Mutating a minibinder against a RelE/ParE family toxin

The target is a RelE/ParE family toxin from a type II toxin-antitoxin system of Gammaproteobacteria.

Target sequence: MRAYRLSPQAEQTLQDIIGWTIDHFGIDQAVKYKDQLIARLASLAAEEAPHGRPCNILLAGKRHGTDLEYYCEGRHYIIYSNSPDALLVLDFVHGSRDLETIIQDLSKSR

The starting design is a helical minibinder of 77 residues: MSKKTKELKKILEEALRGEKEFPGNENLVGIVAVIIYKAFKEIGKDISFEEIKKALKKGPEAVQELLDKVEEREKEE

Predicted starting complex, target first:
């Protein structure tokens, strides 16, 4: 079974998301959302449907490519790269943000 | 055991269920620790984030010790 791992940035972002959810919606909702996100990560790592989409489709017309994928779960995009051995989570991005710009920045900083 | 403490214990148990699928995953310890930290703050207890993380890495007995500390402090007030 393929595992997932969070980058330091993704770990911090997820901590921030859960803390924010507690502050605005309470602990019970934050536990549910944490479990929802974790279950999605496990499903993506196991290569179970539904699958993420290639970030390259957000970069239409661009010549540089990336092996990054994304999946919209709840209120956030999960940004990750695939390898045969692991799913590497790079960050979580709130659904209201400009995903294309963020993907460009994440692709460059790899 | 007080009503607040029973509710905290239930929240802790639910927060830890995802960990059973991924035991020893250091990435998830911090996520669960945020939940526990906020839960302690809600009942007026000042347990450090790092102390909570250390307890989670040790396992359920250490988490129970943190709950016991909360009950002892509550009685002192």
């Amino acid at each position: 079974m393929r595992a997932y791992r969070l980058s330091p940035q993704a770990e911090q972002t997820l901590q921030d998301i859960i803390g924010w959810t507690i502050d605005h919606f309470g602990i019970d909702q934050a536990v549910k959302y944490k479990d929802q996100l974790i279950a999605r990560l496990a499903s993506l790592a196991a290569e179970e449907a539904p699958h993420g989409r290639p970030c390259n489709i957000l970069l239409a017309g661009k010549r540089h490519g990336t092996d990054l994928e994304y999946y919209c779960e709840g209120r956030h995009y999960i940004i990750y790269s695939n390898s045969p051995d692991a799913l590497l989570v790079l960050d979580f991005v709130h659904g209201s943000r400009d995903l294309e710009t963020i993907i460009q920045d994440l692709s460059k900083s790899r | 055991m007080s009503k607040k403490t029973k509710e905290l214990k239930k929240i802790l148990e639910e927060a830890l269920r995802g960990e059973k699928e991924f035991p020893g995953n250091e990435n998830l310890v911090g996520i669960v620790a945020v939940i526990i930290y906020k839960a302690f703050k809600e009942i007026g207890k000042d347990i450090s984030f790092e102390e909570i993380k250390k307890a989670l890495k040790k396992g359920p007995e250490a988490v129970q010790e943190l709950l016991d500390k909360v009950e002892e402090r509550e009685k002192e007030e």

The site on the target is mostly helical, with Tyr4 and Leu6 contributed by a strand. It mixes hydrophobic side chains (Leu14, Ile18, Ile22, Ile27, Val31, Ile38) with polar and charged ones (Glu11, Gln15, Asp23, Asp28, Lys34, Asp35). Each variant is made from the best design so far, called the baseline, and compared with it. All structures and outcomes here come from computation, not from experiment.

1. What happens with L16E and G30H? The binder's Leu16, in helix 1, grazes target Lys34, and its Gly30, in helix 2, grazes target Gln15. The variant underperforms badly in silico and is dropped. No reliable bound structure emerges, so the cause is uncertain, but histidine may need room that only a very small residue leaves free.

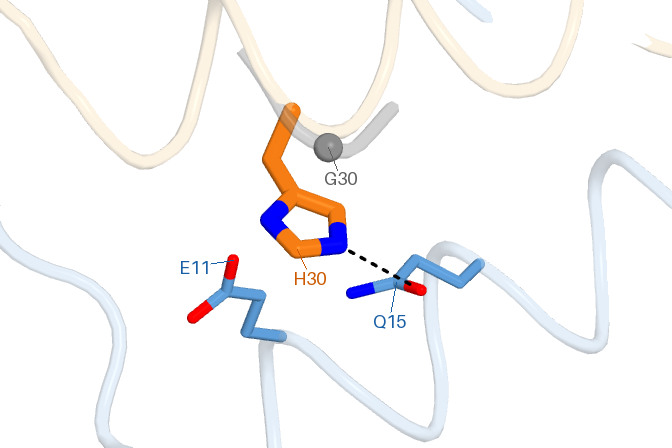
G30H near target Glu11 and Gln15, with the old side chain in gray, the new one in orange and target residues in blue. Here and below, any dashes link polar atoms that lie close in one sampled model; the text goes by what most predictions agree on, which may be fewer bonds.

2. How do A39R and F49Y fare? Ala39 in binder helix 2 lies at the edge of target Ile27, and Phe49 in helix 3 just reaches target Gln15. In silico the pair underperforms by a wide margin, so the starting design stays. The complex cannot be placed with confidence. A long, charged arginine may fit poorly beside hydrophobic Ile27, though the tyrosine could also be responsible.

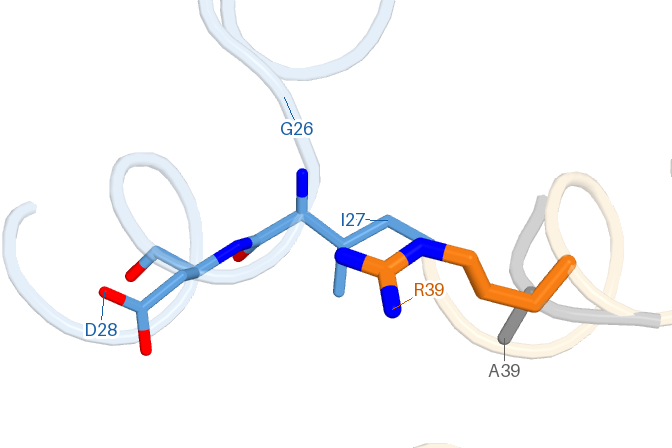
A39R, laid onto the earlier design's pose, with target Gly26, Ile27 and Asp28.

3. What do A15F and N25P change? Binder Ala15, in helix 1, has a backbone hydrogen bond to target Lys34, while loop residue Asn25 brushes target Tyr4. The variant matches the baseline in silico and is not kept. Neither new residue holds a steady contact. Binder Lys20 gains a salt bridge to target Asp35 but also nears the like-charged Lys34, and binder Ile11 leaves target Ile27, so gains and losses may cancel.

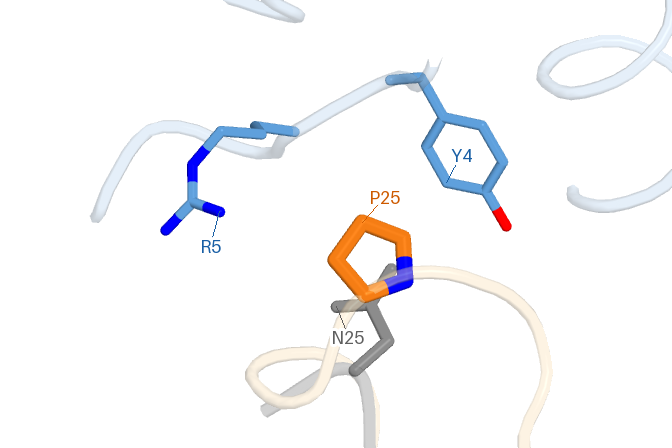
N25P beside target Tyr4 and Arg5.

4. What if A39R is paired with E14Y? Glu14, in binder helix 1, lightly contacts target Val31, Lys34 and Asp35, and Ala39 skims target Ile27. This combination underperforms in silico and is set aside. It gives no dependable pose to inspect. Both variants carrying Arg39 lose ground, which casts suspicion on the arginine without isolating it.

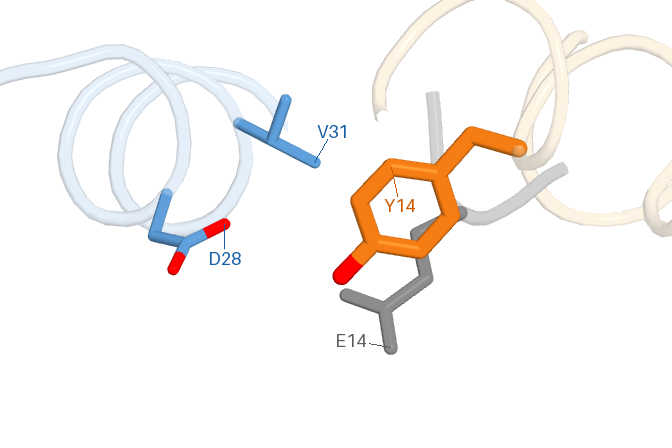
E14Y with target Asp28 and Val31.

5. How does the binder take E14Q with I31H? Its Glu14 makes only those light contacts, whereas Ile31, in helix 2, rests against target Leu14, Gln15 and Lys34. The variant underperforms in silico, leaving the baseline in place. The binding mode is unresolved, but a polar imidazole ring plausibly suits this partly hydrophobic spot less than an aliphatic side chain does.

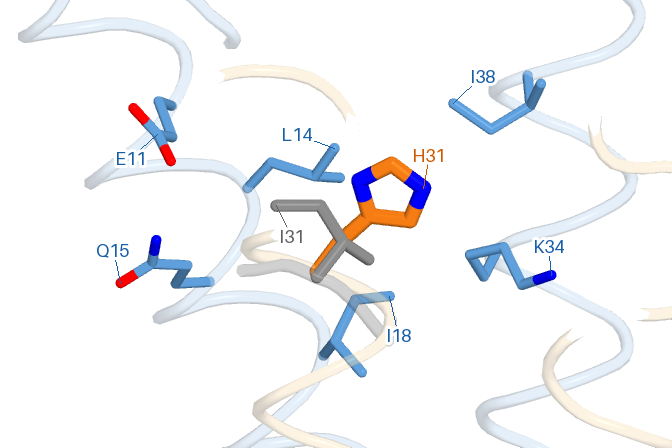
I31H among target Glu11, Leu14, Gln15, Ile18, Lys34 and Ile38.

6. What comes of E26S and I35P, both in binder helix 2? Glu26 grazes target Glu11, and Ile35 nestles against target Ile18, Val31 and Lys34. The result underperforms heavily in silico and is discarded. No convincing complex is predicted. Proline is the likelier culprit, since in mid-helix it breaks a backbone hydrogen bond as well as removing the isoleucine's packing surface.

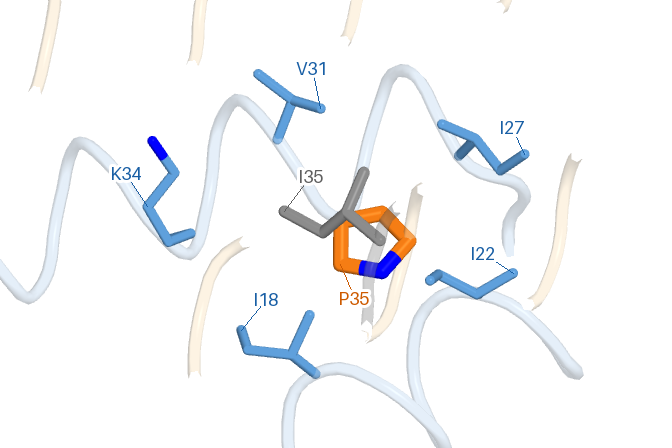
I35P, laid onto the earlier design's pose, with target Ile18, Ile22, Ile27, Val31 and Lys34.

7. What is the effect of E7R and V32Y? Neither Glu7 in binder helix 1 nor Val32 in helix 2 has a steady contact with the target. This variant far outperforms the starting design in silico and becomes the baseline. Arg7 lies against target Ile27 and Asp28 and forms a salt bridge with the aspartate, while Tyr32 just reaches target Lys34. Binder Ile11 loses its contact with Ile27. Arginine's long chain and positive tip seem well matched to a hydrophobic residue next to an acid, although the two mutations' shares cannot be separated.

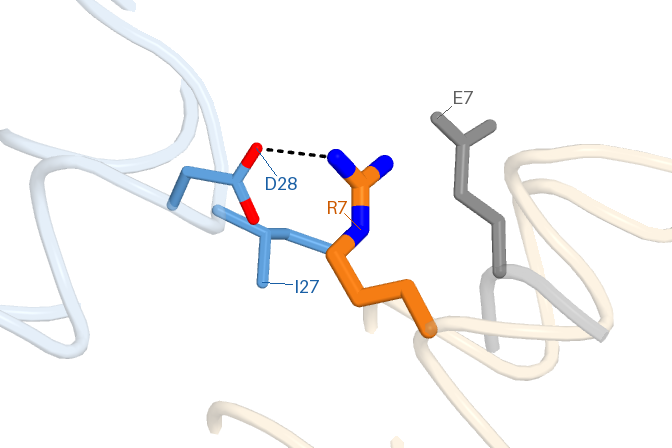
E7R with target Ile27 and Asp28.

8. Where do G30N and K38V lead? In binder helix 2, Gly30 sits close to target Gln15, and Lys38 lies on target Ile22 while forming a salt bridge with Asp23. The variant underperforms severely in silico and is not carried forward. Its pose is too uncertain to read. Valine cannot supply the salt bridge, and position 30 again gains a side chain, so either change could explain the loss.

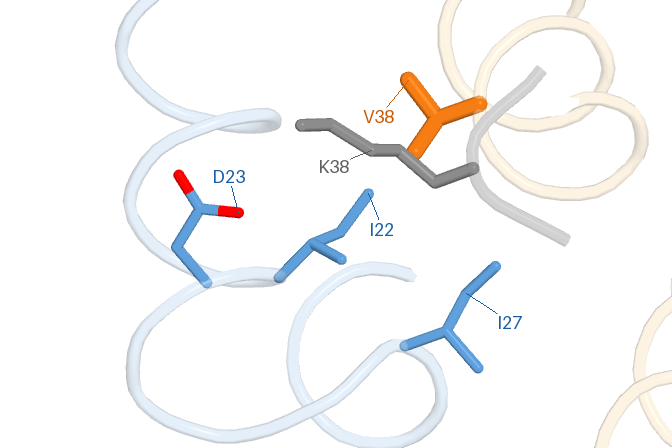
K38V with target Ile22, Asp23 and Ile27.

9. Do the conservative mutations V34I and E42D matter? Both lie in binder helix 2, where Val34 contacts target Gln15 and Glu42 leans on target Ile27. In silico the variant is level with the baseline, which stays. Ile34 keeps Gln15 and adds target Ile18, while the shorter Asp42 hardly reaches Ile27. The extra packing at one position may offset the loss at the other.

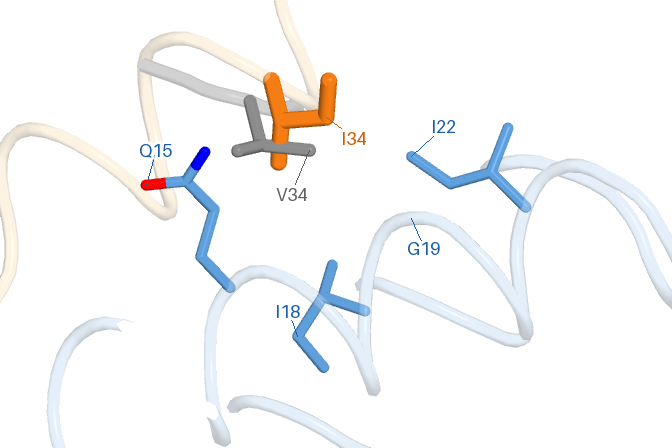
V34I with target Gln15, Ile18, Gly19 and Ile22.

10. What about K20Q with V34A? Lys20, in binder helix 1, has no lasting target contact, and Val34 sits against target Gln15. By a large margin, the pair underperforms in silico and is dropped. There is no trustworthy pose, but since isoleucine appears tolerated at position 34, alanine may simply be too small to fill the space.

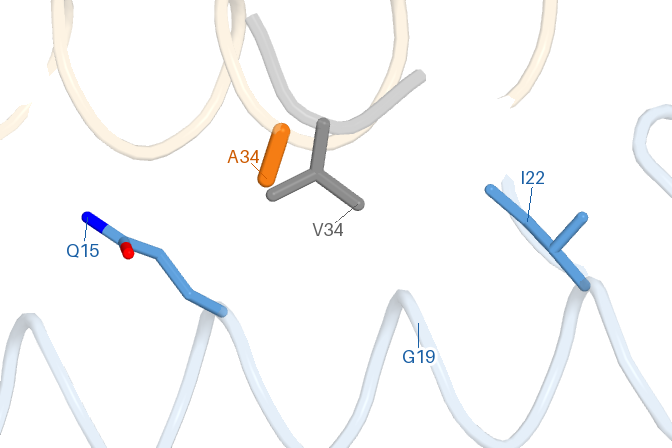
V34A with target Gln15, Gly19 and Ile22.

11. How do G18E and I31V compare with the baseline? Gly18, in binder helix 1, makes no steady contact, while Ile31 touches target Leu14, Gln15 and Lys34. The variant outperforms it in silico, and both mutations are kept. Val31 retains Leu14 and Lys34 and trades Gln15 for target Ile18. Glu18 finds no steady partner, but binder Glu14 now forms a salt bridge with target Lys34, close to the like-charged Asp35. Valine may seat better on the hydrophobic patch, or replacing glycine may stabilize helix 1.

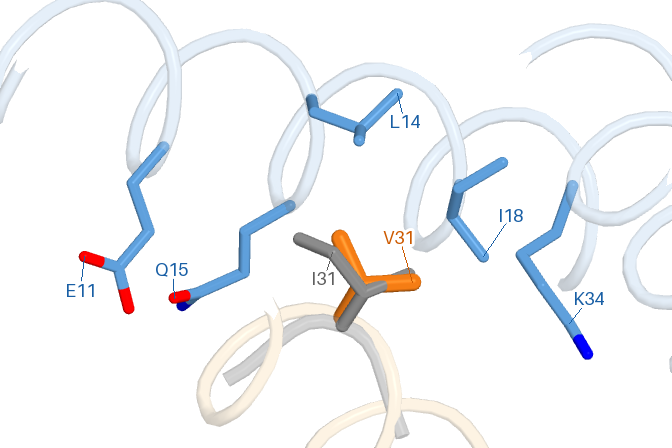
I31V with target Glu11, Leu14, Gln15, Ile18 and Lys34.

12. What follows from K10R and I52V? Lys10 in binder helix 1 and Ile52 in helix 3 both lack steady target contacts. The variant performs about the same in silico and is not adopted. Arg10 only brushes target Asp28 and Val52 gains no contact, as might be expected for mild changes outside the main interface.

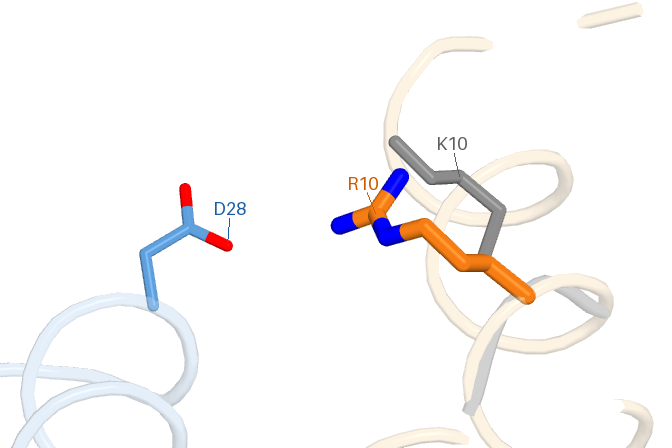
K10R near target Asp28.

13. What does the charge reversal E14K do alongside N25L? Binder Glu14 pairs with target Lys34 and lies near Asp35, while the loop's Asn25 has no steady contact in this baseline. The variant underperforms in silico, so neither mutation is taken up. Lys14 swaps the charge relationships, bridging to Asp35 and sitting near the positive Lys34. Leu25 finds no partner, and binder Asn27 gains contact with target Arg5. These contacts do not clearly explain the decline.

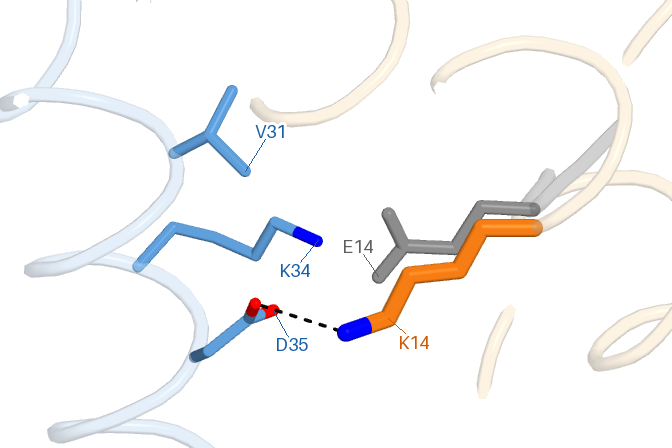
E14K with target Val31, Lys34 and Asp35.

14. And if N25L comes with N27P? Binder Asn25 has no steady partner, but Asn27, near the start of helix 2, rests on target Leu6 and hydrogen-bonds to its backbone. The outcome in silico is roughly a tie, and the baseline holds. Pro27 gives up the hydrogen bond and packs against target Tyr4, Leu6 and Glu11, while Leu25 again stays unengaged. Proline is often tolerated in a helix's first turn, and its packing may make up for the lost bond.

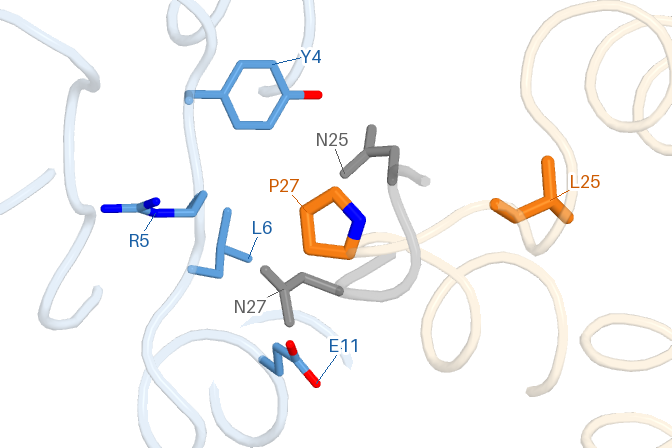
N27P and N25L with target Tyr4, Arg5, Leu6 and Glu11.

15. How does the design respond to E42A and F49I? Binder Glu42 lies against target Ile27, and Phe49 has a faint contact with target Gln15. It underperforms in silico, and the baseline is unchanged. Neither replacement holds on to the target, and binder Arg7 loses its packing against target Asp28. Shortening these side chains probably costs useful surface, though F49I could also disturb the binder's own fold.

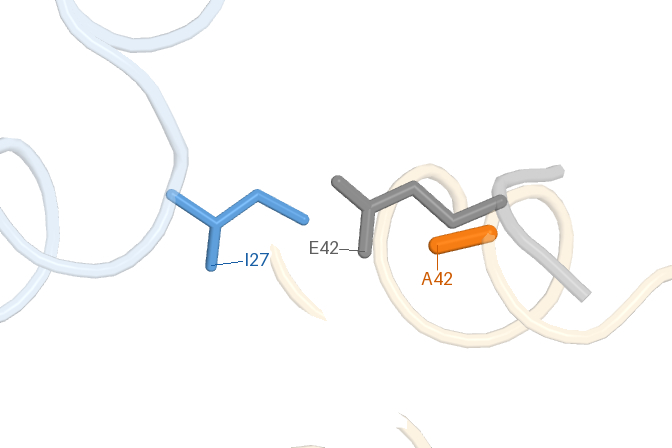
E42A beside target Ile27.

16. What results from the neighboring helix 2 mutations N27Y and L28S? Binder Asn27 has its hydrogen bond and packing with target Leu6, and Leu28 contacts target Ile38. In silico this variant underperforms and is left behind. Neither new residue makes steady contact, binder Val34 loses target Ile18, and binder Ile35 loses target Lys34. Releasing this end of the helix may loosen the packing farther along it.

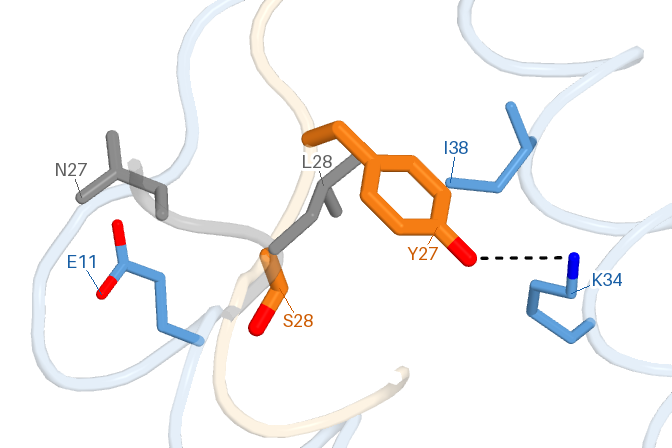
N27Y and L28S, with the old binder laid onto the new pose, near target Glu11, Lys34 and Ile38.

17. What happens when E14K is combined with N27P? Binder Glu14 bridges to target Lys34 near Asp35, and Asn27 engages target Leu6. The variant outperforms the baseline in silico and replaces it. Lys14 lies on target Val31 and bridges to Asp35, though near the like-charged Lys34, and Pro27 rests against target Tyr4 and Leu6. Binder Tyr32 now packs against Lys34 and hydrogen-bonds to it, while binder Glu18 nears the acidic Asp35 and binder Lys38 loses a contact with target Ile27. Neither mutation brings a gain when paired with N25L, so the leucine may mask a benefit, or these two may work together.

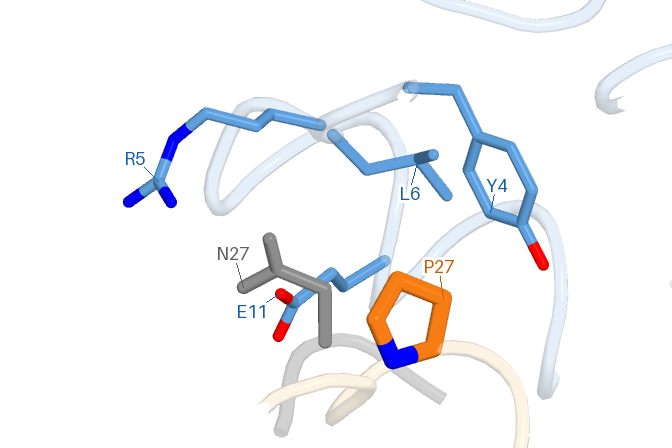
N27P with target Tyr4, Arg5, Leu6 and Glu11.

The best design overall carries E7R, E14K, G18E, N27P, I31V and V32Y. It far outperforms the starting design in silico, and its interface is predicted with confidence.

Final sequence: MSKKTKRLKKILEKALREEKEFPGNEPLVGVYAVIIYKAFKEIGKDISFEEIKKALKKGPEAVQELLDKVEEREKEE

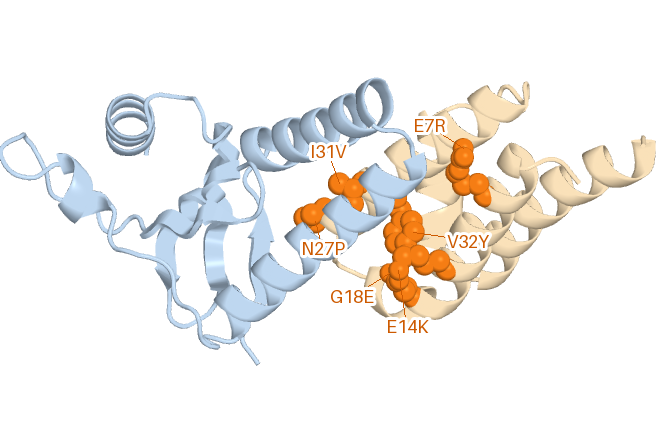
The whole final complex, with the target in pale blue, the binder in pale orange and the side chains that differ from the start as orange spheres.

What does this target want from a binder? The predictions favor an aliphatic core along binder helix 2: Leu28 on target Ile38, Val31 on target Leu14, Ile18 and Lys34, valine or isoleucine at position 34 on target Gln15, and Ile35 on target Ile18, Val31 and Lys34. Near the start of that helix, Pro27 suits the target's Tyr4 and Leu6.

Around the core, they favor long, positive side chains that cover a hydrophobic residue while reaching an acid. Binder Arg7 does this with target Ile27 and Asp28, Lys14 with target Val31 and Asp35, and Lys38 with target Ile22 and Asp23, although Lys14 is part of a gain only in the company of Pro27. Binder Tyr32 adds a hydrogen bond to target Lys34, and Glu42 helps cover target Ile27.

Because the mutations come in pairs, the cautions are inferences. The predictions disfavor binders with histidine or asparagine in place of Gly30, histidine at 31, proline at 35 or arginine at 39, as well as those that trim positions 28, 34, 38 or 42 to much smaller side chains.